Engineer: The target is the GcrA cell cycle regulator: MQSTWPLVKRWTAEEHHRLKTLAESGMRADEIAATLSRSEKAVRARAWQHGITLKLLAPKPGPPKRVHVKTR
The starting antibody Fv, numbered sequentially along each chain, is: VH: EVQLVQSGAEVKKPGASVKVSCKASGYSITKYGTHWVRQAPGQGLEWIGGISLRYGMTVYRRKFQGRVTMTADTSTSTVYMELSSLRSEDTAVYYCARQRGPSPFDVWGQGTLVTVSS VL: DVQVTQSPSSLSASVGDRVTITCRSSQSLDDDDGYKYLSWYLHKPGKAPQLLIYEASKRASGVPDRFSGSGSGTDFTLTISSLQPEDFATYYCMQTDEFPFTFGQGTKVEIK

Computed backbone of the complex, before any changes:
């Protein structure tokens, strides 16, 4: 028996288009992730796969957020 | 001029490790991803993985997960691939390549022959 | 994983012949903005691979006009309009739509 849902949400063509559009508008990677209901890691990986420039701004004044450096 | 220069050929015994270097000139390794591709004798090209300092990530093909580590030294503009627990099947020419823009590997290193023999 | 399959695995042709190599992907490699995540490489023994075609149809710098690429979706073609002696090599397509990046198995072109 081989019936399971994927554990990792695949990118649809529509989601990919939205990623490109938001990145081109200058939206930060963390904001794009929130907008698309994806992890920032997933956004970074997709952008890398497709050579999409992302805005990875330094944390604003206040508690810094953790930035993950991970393999896929 | 954009160039990738790799370290020289290596001869290793099974179970050892090898660390191949790839020195970039003419561009910043913090802006472009670096990928590693190998070709074993009589075989096609095989993607091993890549490292992106820009995106803060490494990614490895599943069959190499646990045996390969990719690192970079920005002060020397050099990317490294280390492959451990070597087997005879790992005998291949190893290439580094730059990923430019959305898709292509546009600049390649000259290749490093790694021979694994008992 | 995205599979890409080349056809033929090998061929033998004469100088001046038109040569066509196909690459089929297990999923579409197009995006909505017209980007196609397929590229073609030439590889000769003892040399590094060389980028020929990117975005399915765009020639890399310094690549002769006799090389052209076409296709979209899942079906892509590399054409050499008039084969030259220096064109004997193995040709590979590669998809970069998703990790792991994958190459076709290669097409060996031999000159008679």
């Amino acid at each position: 028996m081989q019936s399971t849902w994927p554990l990792v949400k695949r990118w649809t063509a529509e989601e990919h288009h939205r990623l490109k559009t938001l990145a081109e508008s200058g939206m930060r990677a963390d904001e794009i992730a929130a907008t698309l209901s994806r992890s920032e890691k997933a956004v970074r990986a997709r952008a890398w796969q497709h050579g999409i420039t992302l805005k990875l701004l330094a944390p604003k004044p206040g508690p810094p957020k953790r930035v993950h450096v991970k393999t896929r | 001029e954009v160039q990738l220069v790799q370290s020289g050929a290596e001869v290793k015994k099974p179970g050892a490790s090898v660390k191949v270097s790839c020195k970039a000139s003419g561009y910043s390794i913090t802006k472009y991803g670096t990928h590693w591709v190998r070709q074993a004798p009589g075989q096609g090209l095989e993607w091993i993985g890549g490292i992106s300092l820009r995106y803060g990530m490494t990614v490895y093909r599943r069959k190499f997960q646990g045996r390969v580590t990719m690192t970079a030294d920005t002060s020397t503009s050099t990317v490294y691939m280390e492959l451990s627990s070597l087997r005879s099947e790992d005998t291949a020419v190893y290439y580094c390549a730059r990923q430019r823009g959305p898709s292509p590997f546009d600049v390649w290193g000259q290749g490093t022959l790694v021979t694994v023999s008992s | 994983d995205v599979q890409v399959t080349q056809s033929p695995s090998s061929l033998s042709a004469s100088v001046g012949d038109r040569v066509t190599i196909t690459c089929r992907s297990s999923q579409s490699l197009d995006d909505d903005d017209g980007y196609k995540y397929l590229s073609w490489y030439l590889h000769k023994p003892g040399k590094a691979p060389q980028l020929l075609i990117y975005e399915a149809s765009k020639r890399a710098s310094g690549v002769p006009d006799r090389f052209s690429g076409s296709g979209s979706g899942t079906d892509f073609t590399l054409t050499i309009s008039s084969l030259q002696p220096e064109d004997f090599a193995t040709y590979y397509c590669m998809q970069t739509d998703e990790f792991p990046f994958t190459f076709g198995q290669g097409t060996k072109v031999e000159i008679k």

Analyst: All structures and binding effects here are computed predictions, not measurements.

Engineer: What does light-chain Y35N do?

Analyst: Tyr35 only grazes target Lys20. The replacement brings a predicted gain and becomes the current lead. Asn35 has no stable contact, but the pose shifts: light-chain Gln27 and Asp32 gain hydrogen bonds to target Arg10 and His17, while some contact with target Trp48 and Gln49 is lost. The benefit seems indirect.

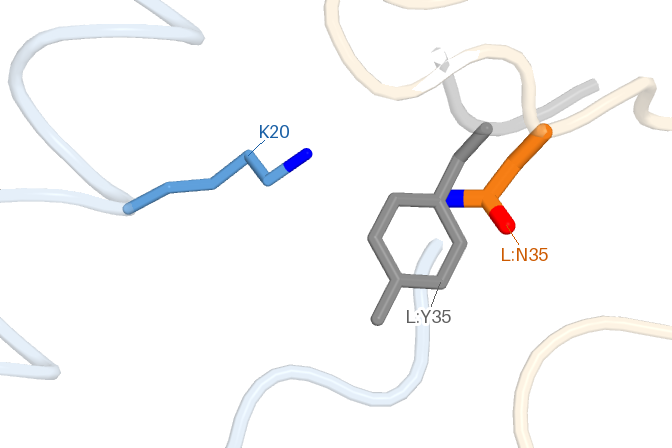
Light-chain Y35N near target Lys20, with the old side chain gray, the new one orange and the target blue. Only one of the repeated predictions is pictured each time, with dashes for its possible hydrogen bonds; a bond that most other predictions lack is treated as absent in the text.

Engineer: And heavy-chain Y55L + light-chain D33Q?

Analyst: Tyr55 lies against target Ala47 and Trp48 and hydrogen-bonds to Arg44 and the Ile52 backbone; Asp33 forms a salt bridge with target Lys20. This candidate ranks lower. Leu55 touches target Arg44, Trp48 and Leu56 but loses Ala47 and Ile52, while Gln33 still bonds to Lys20 without pairing charges. Either replacement could be responsible.

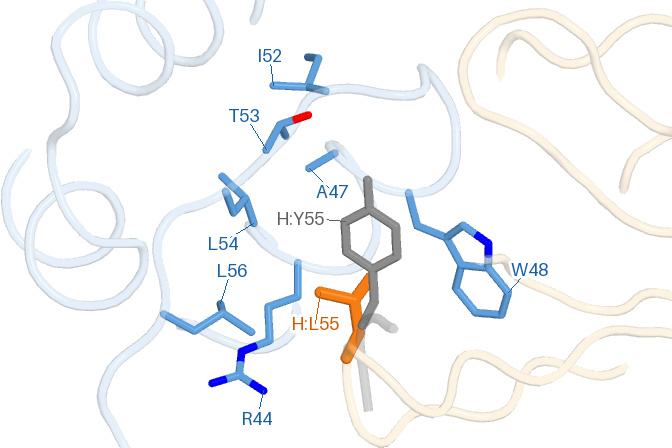
Heavy-chain Y55L with target Arg44, Ala47, Trp48, Ile52 and Leu56.

Engineer: What about heavy-chain Y55I alone?

Analyst: It removes the same tyrosine from beside target Ala47, Trp48 and Ile52, and the modelled interaction gets much weaker. Ile55 contacts only target Arg44 and Trp48. Like leucine, it lacks the ring and hydroxyl that probably let tyrosine both fill this site and reach the Ile52 backbone.

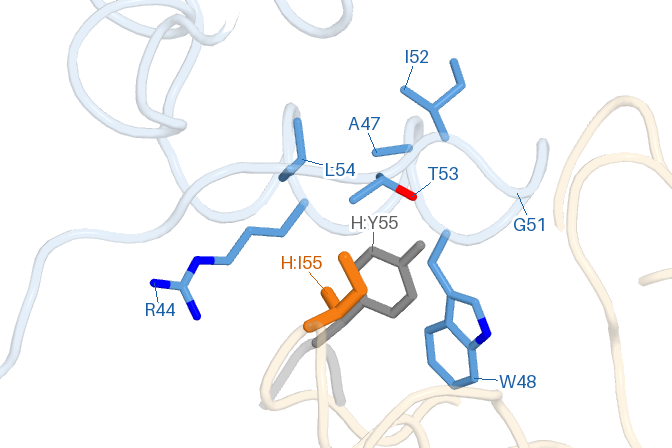
Heavy-chain Y55I with target Arg44, Ala47, Trp48 and Ile52.

Engineer: How does heavy-chain G50Y fare?

Analyst: Gly50 makes only marginal contact with target Trp48. The predicted loss is large. No reliable pose emerges, so the new contacts are unknown, though a bulky ring may crowd the space that Trp48 needs.

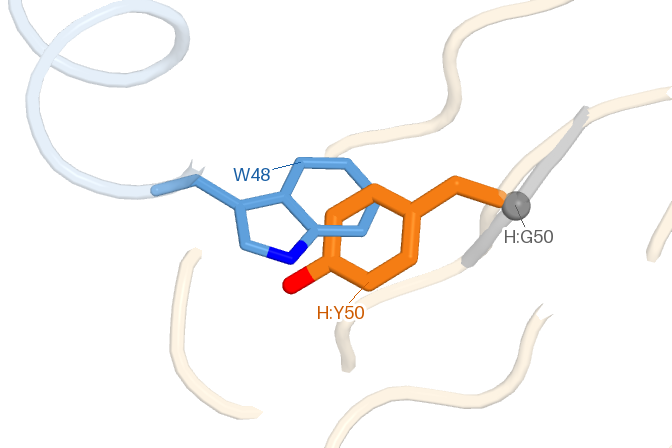
Heavy-chain G50Y laid onto the earlier pose, beside target Trp48.

Engineer: What happens with light-chain D97G?

Analyst: Asp97 hydrogen-bonds to target Arg46 and His50 through its backbone, and to His50 through its side chain. The candidate ranks below the current lead. Gly97 keeps only the backbone bond to His50, and the shifted pose loses the light-chain Gln27 bond to target Arg10. Removing the carboxylate and loosening the loop may both matter.

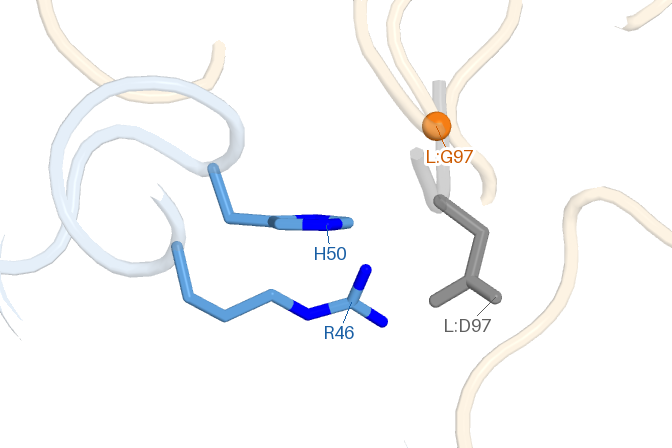
Light-chain D97G with target Arg46 and His50.

Engineer: And heavy-chain P102V, in CDR-H3?

Analyst: Pro102 has no lasting contact with the target. Replacing it weakens the modelled interaction. Val102 just brushes target His50, and light-chain Asp32 loses its bond to target His17 as other contacts return. These changes offer no clear explanation; proline may help shape the loop.

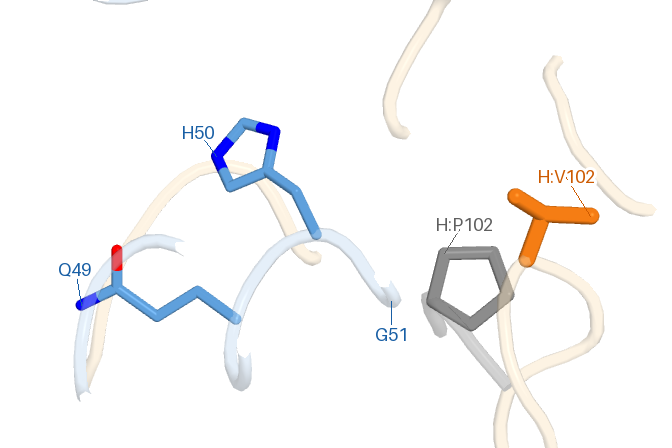
Heavy-chain P102V near target Gln49, His50 and Gly51.

Engineer: What does light-chain D32H change?

Analyst: Asp32 hydrogen-bonds to target His17. Predicted binding stays about level, so the current lead stands. His32 rests against target Ala13 in a shifted pose, apparently trading one modest contact for another.

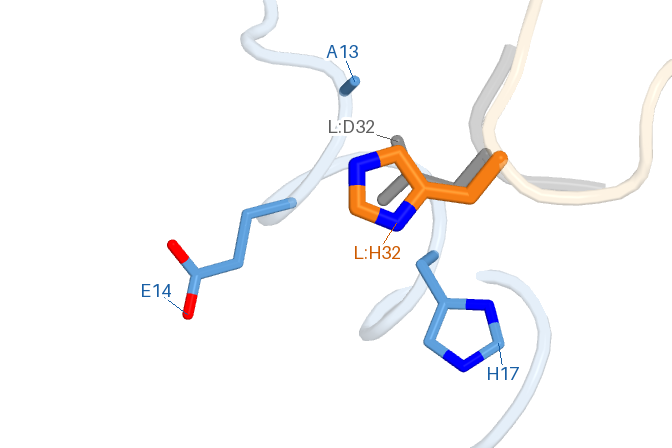
Light-chain D32H near target Ala13, Glu14 and His17, with the old binder laid onto the new pose.

Engineer: And next door, light-chain D31Y?

Analyst: In the current lead, Asp31 scarcely reaches target Lys20. The modelled interaction gets stronger, and the replacement is kept alongside Asn35. Tyr31 lies against target Ala13, His16 and His50 and hydrogen-bonds to Arg46. As the pose adjusts, light-chain Tyr37 also meets target His16. The new ring likely helps by spanning two helical segments of the target while offering a polar tip.

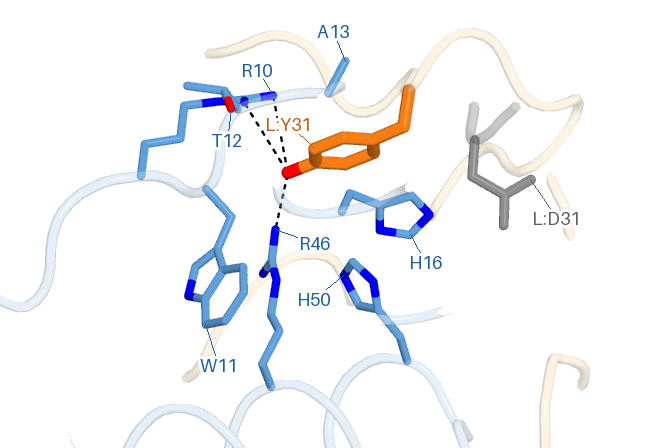
Light-chain D31Y with target Ala13, His16, Arg46 and His50.

Engineer: How about light-chain Y37F + D97L?

Analyst: Tyr37 touches target His16 and His50 and hydrogen-bonds to the latter. Asp97 now has salt bridges to target Arg10 and Arg46 besides its hydrogen bonds. The pair gives a predicted loss. Phe37 retains only packing against His50, and Leu97 only its backbone bonds. This patch seems to prefer polar side chains, although the two effects cannot be separated.

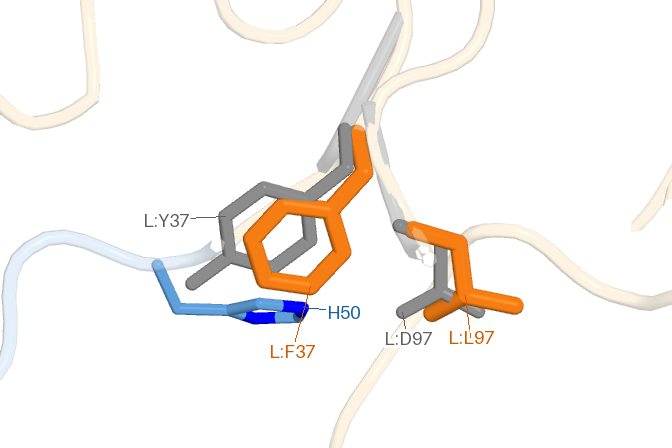
Light-chain Y37F + D97L around target His50, with the old binder laid onto the new pose.

Engineer: What comes of heavy-chain S52N?

Analyst: Ser52, in CDR-H2, sits against target Trp48. This candidate ranks higher and becomes the current lead. Asn52 touches the same tryptophan, and light-chain Tyr31 gains a backbone hydrogen bond to target His17. The larger amide may fit more snugly, but the contacts do not settle the cause.

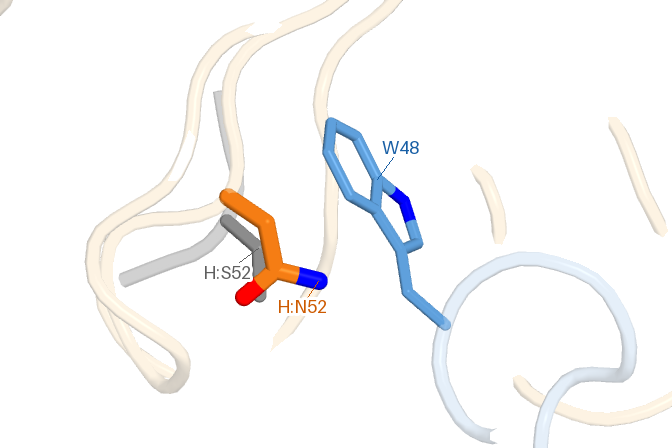
Heavy-chain S52N beside target Trp48.

Engineer: And heavy-chain R54Y + M57L?

Analyst: Arg54 hydrogen-bonds to the backbone of target Leu54, while Met57 lies along target Lys41, Arg44, Ala45 and Trp48. There is a predicted gain, and both replacements carry forward. In the shifted pose, Tyr54 keeps that bond and adds packing against target Thr53 and Leu56. Leu57 keeps methionine's partners and adds target Lys65 and Val67. Broader packing plausibly helps, as might less positive charge near a basic surface, but neither replacement can take the credit alone.

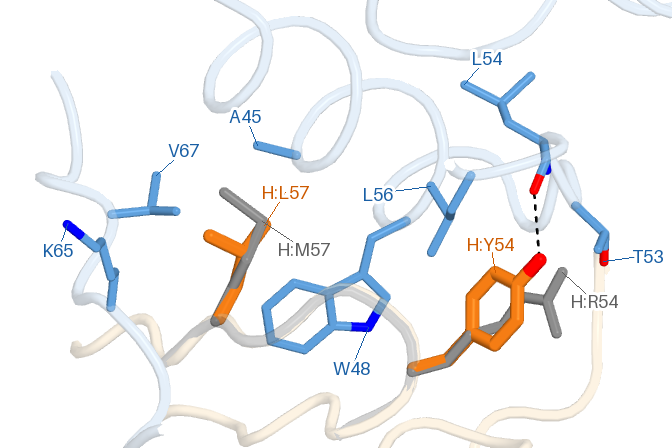
Heavy-chain R54Y + M57L with target Trp48, Thr53, Leu54, Leu56, Lys65 and Val67, the old binder laid onto the new pose.

Engineer: What about heavy-chain Y54I + G56L?

Analyst: Tyr54 holds target Thr53, Leu54 and Leu56, and Gly56 bonds backbone to backbone with target Lys65. The candidate ranks far lower. Ile54 merely skims target Leu56, and heavy-chain Leu56 hardly reaches target Pro59 and Val69. Hydrogen bonds to target Trp48, His16 and Lys20 also disappear elsewhere. The loop probably loses its grip, through either replacement or both.

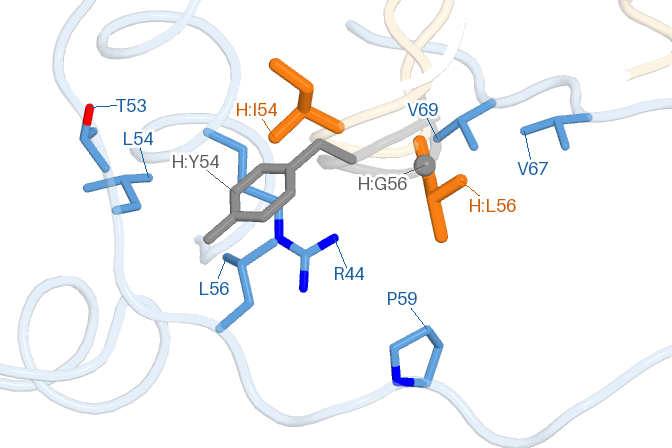
Heavy-chain Y54I + G56L with target Thr53, Leu54, Leu56, Pro59 and Val69.

Engineer: How does heavy-chain T58I compare?

Analyst: Thr58 rests on target Pro64 and pairs its backbone with those of Lys65 and Val67. The ranking is essentially unchanged, so threonine stays. Ile58 makes the same contacts, which suggests the hydroxyl contributes little.

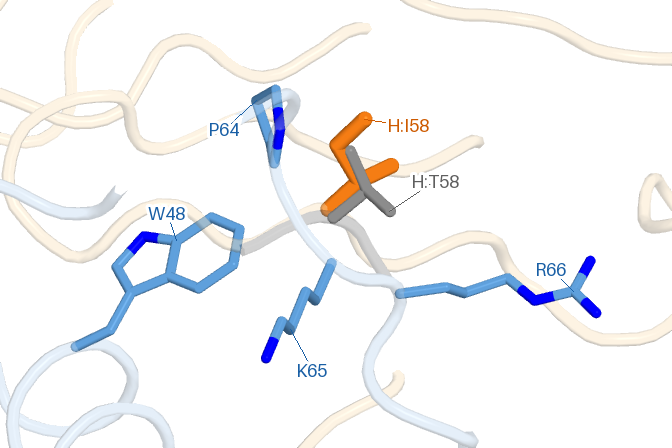
Heavy-chain T58I near target Pro64, Lys65 and Arg66.

Engineer: And heavy-chain G56E?

Analyst: Gly56 has that backbone bond to target Lys65. The modelled interaction holds about steady, and the replacement is not kept. Glu56 exchanges the bond for a salt bridge with target Arg44, which may compensate. Glycine therefore seems not to be strictly required here.

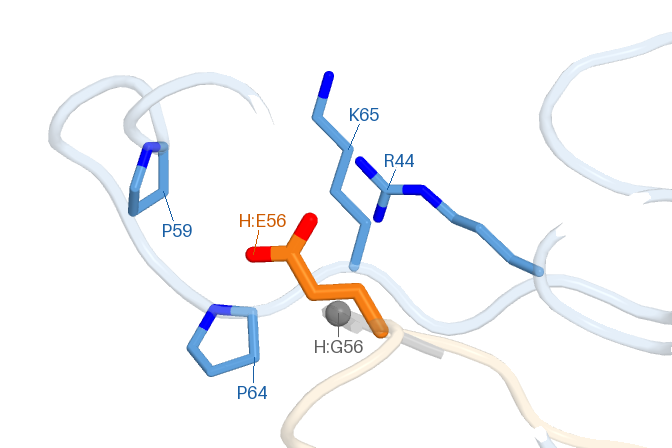
Heavy-chain G56E with target Arg44, Pro59, Pro64 and Lys65.

Engineer: What does heavy-chain T58W do?

Analyst: Thr58 again starts with its contacts to target Pro64, Lys65 and Val67. No clear gain or loss is predicted, and the current lead remains. Trp58 preserves those contacts and adds packing against Lys65. As with isoleucine, the backbone appears to do the main work.

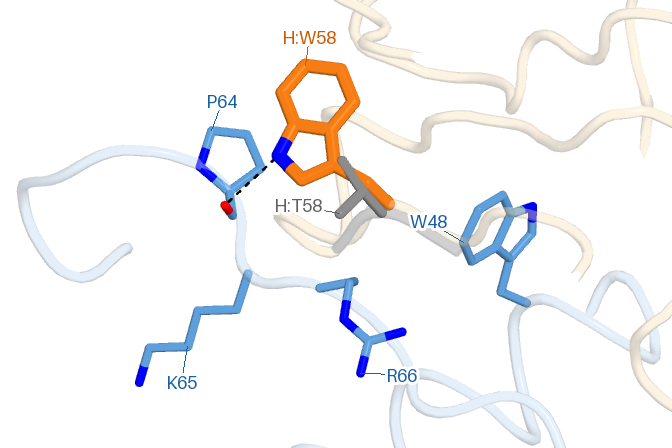
Heavy-chain T58W near target Pro64, Lys65 and Arg66.

Engineer: Which design ranks highest overall?

Analyst: The one with light-chain D31Y + Y35N and heavy-chain S52N + R54Y + M57L. It ranks far above the start, with a confidently predicted interface. Its sequence is: VH: EVQLVQSGAEVKKPGASVKVSCKASGYSITKYGTHWVRQAPGQGLEWIGGINLYYGLTVYRRKFQGRVTMTADTSTSTVYMELSSLRSEDTAVYYCARQRGPSPFDVWGQGTLVTVSS VL: DVQVTQSPSSLSASVGDRVTITCRSSQSLDYDDGNKYLSWYLHKPGKAPQLLIYEASKRASGVPDRFSGSGSGTDFTLTISSLQPEDFATYYCMQTDEFPFTFGQGTKVEIK

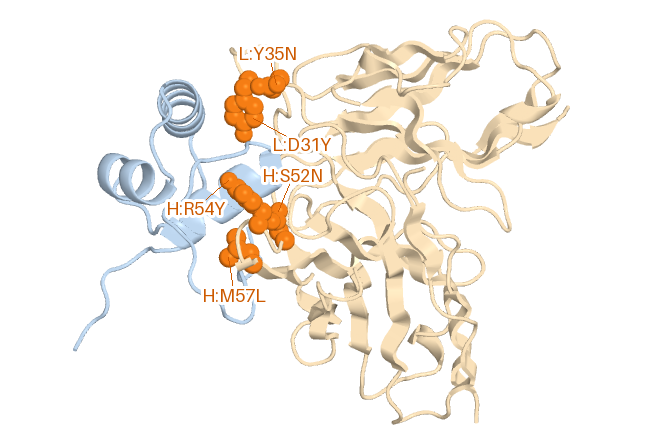
The whole final complex, with the target pale blue, the binder pale orange and side chains that differ from the start as orange spheres.

Engineer: So what does this target want from a binder?

Analyst: The predictions favor a heavy chain that surrounds target Trp48, with tyrosine at 55, asparagine at 52 and room left by glycine at 50. Heavy-chain Tyr54 and Leu57, favored as a pair, extend the packing onto the target's loops. Heavy-chain position 58 binds largely through its backbone and tolerates isoleucine or tryptophan, while 56 accepts glutamate.

On the light chain, they favor hydrogen-bonding side chains around target Arg46 and His50: Tyr31, Asp97 and probably Tyr37. Asparagine is preferred to tyrosine at 35, and an acid at 33 plausibly suits target Lys20.

They argue against a bulky ring at heavy-chain 50, aliphatic residues at heavy-chain 55 or at 54 and 56 together, valine in place of heavy-chain Pro102, and stripping the polar groups that face target His50.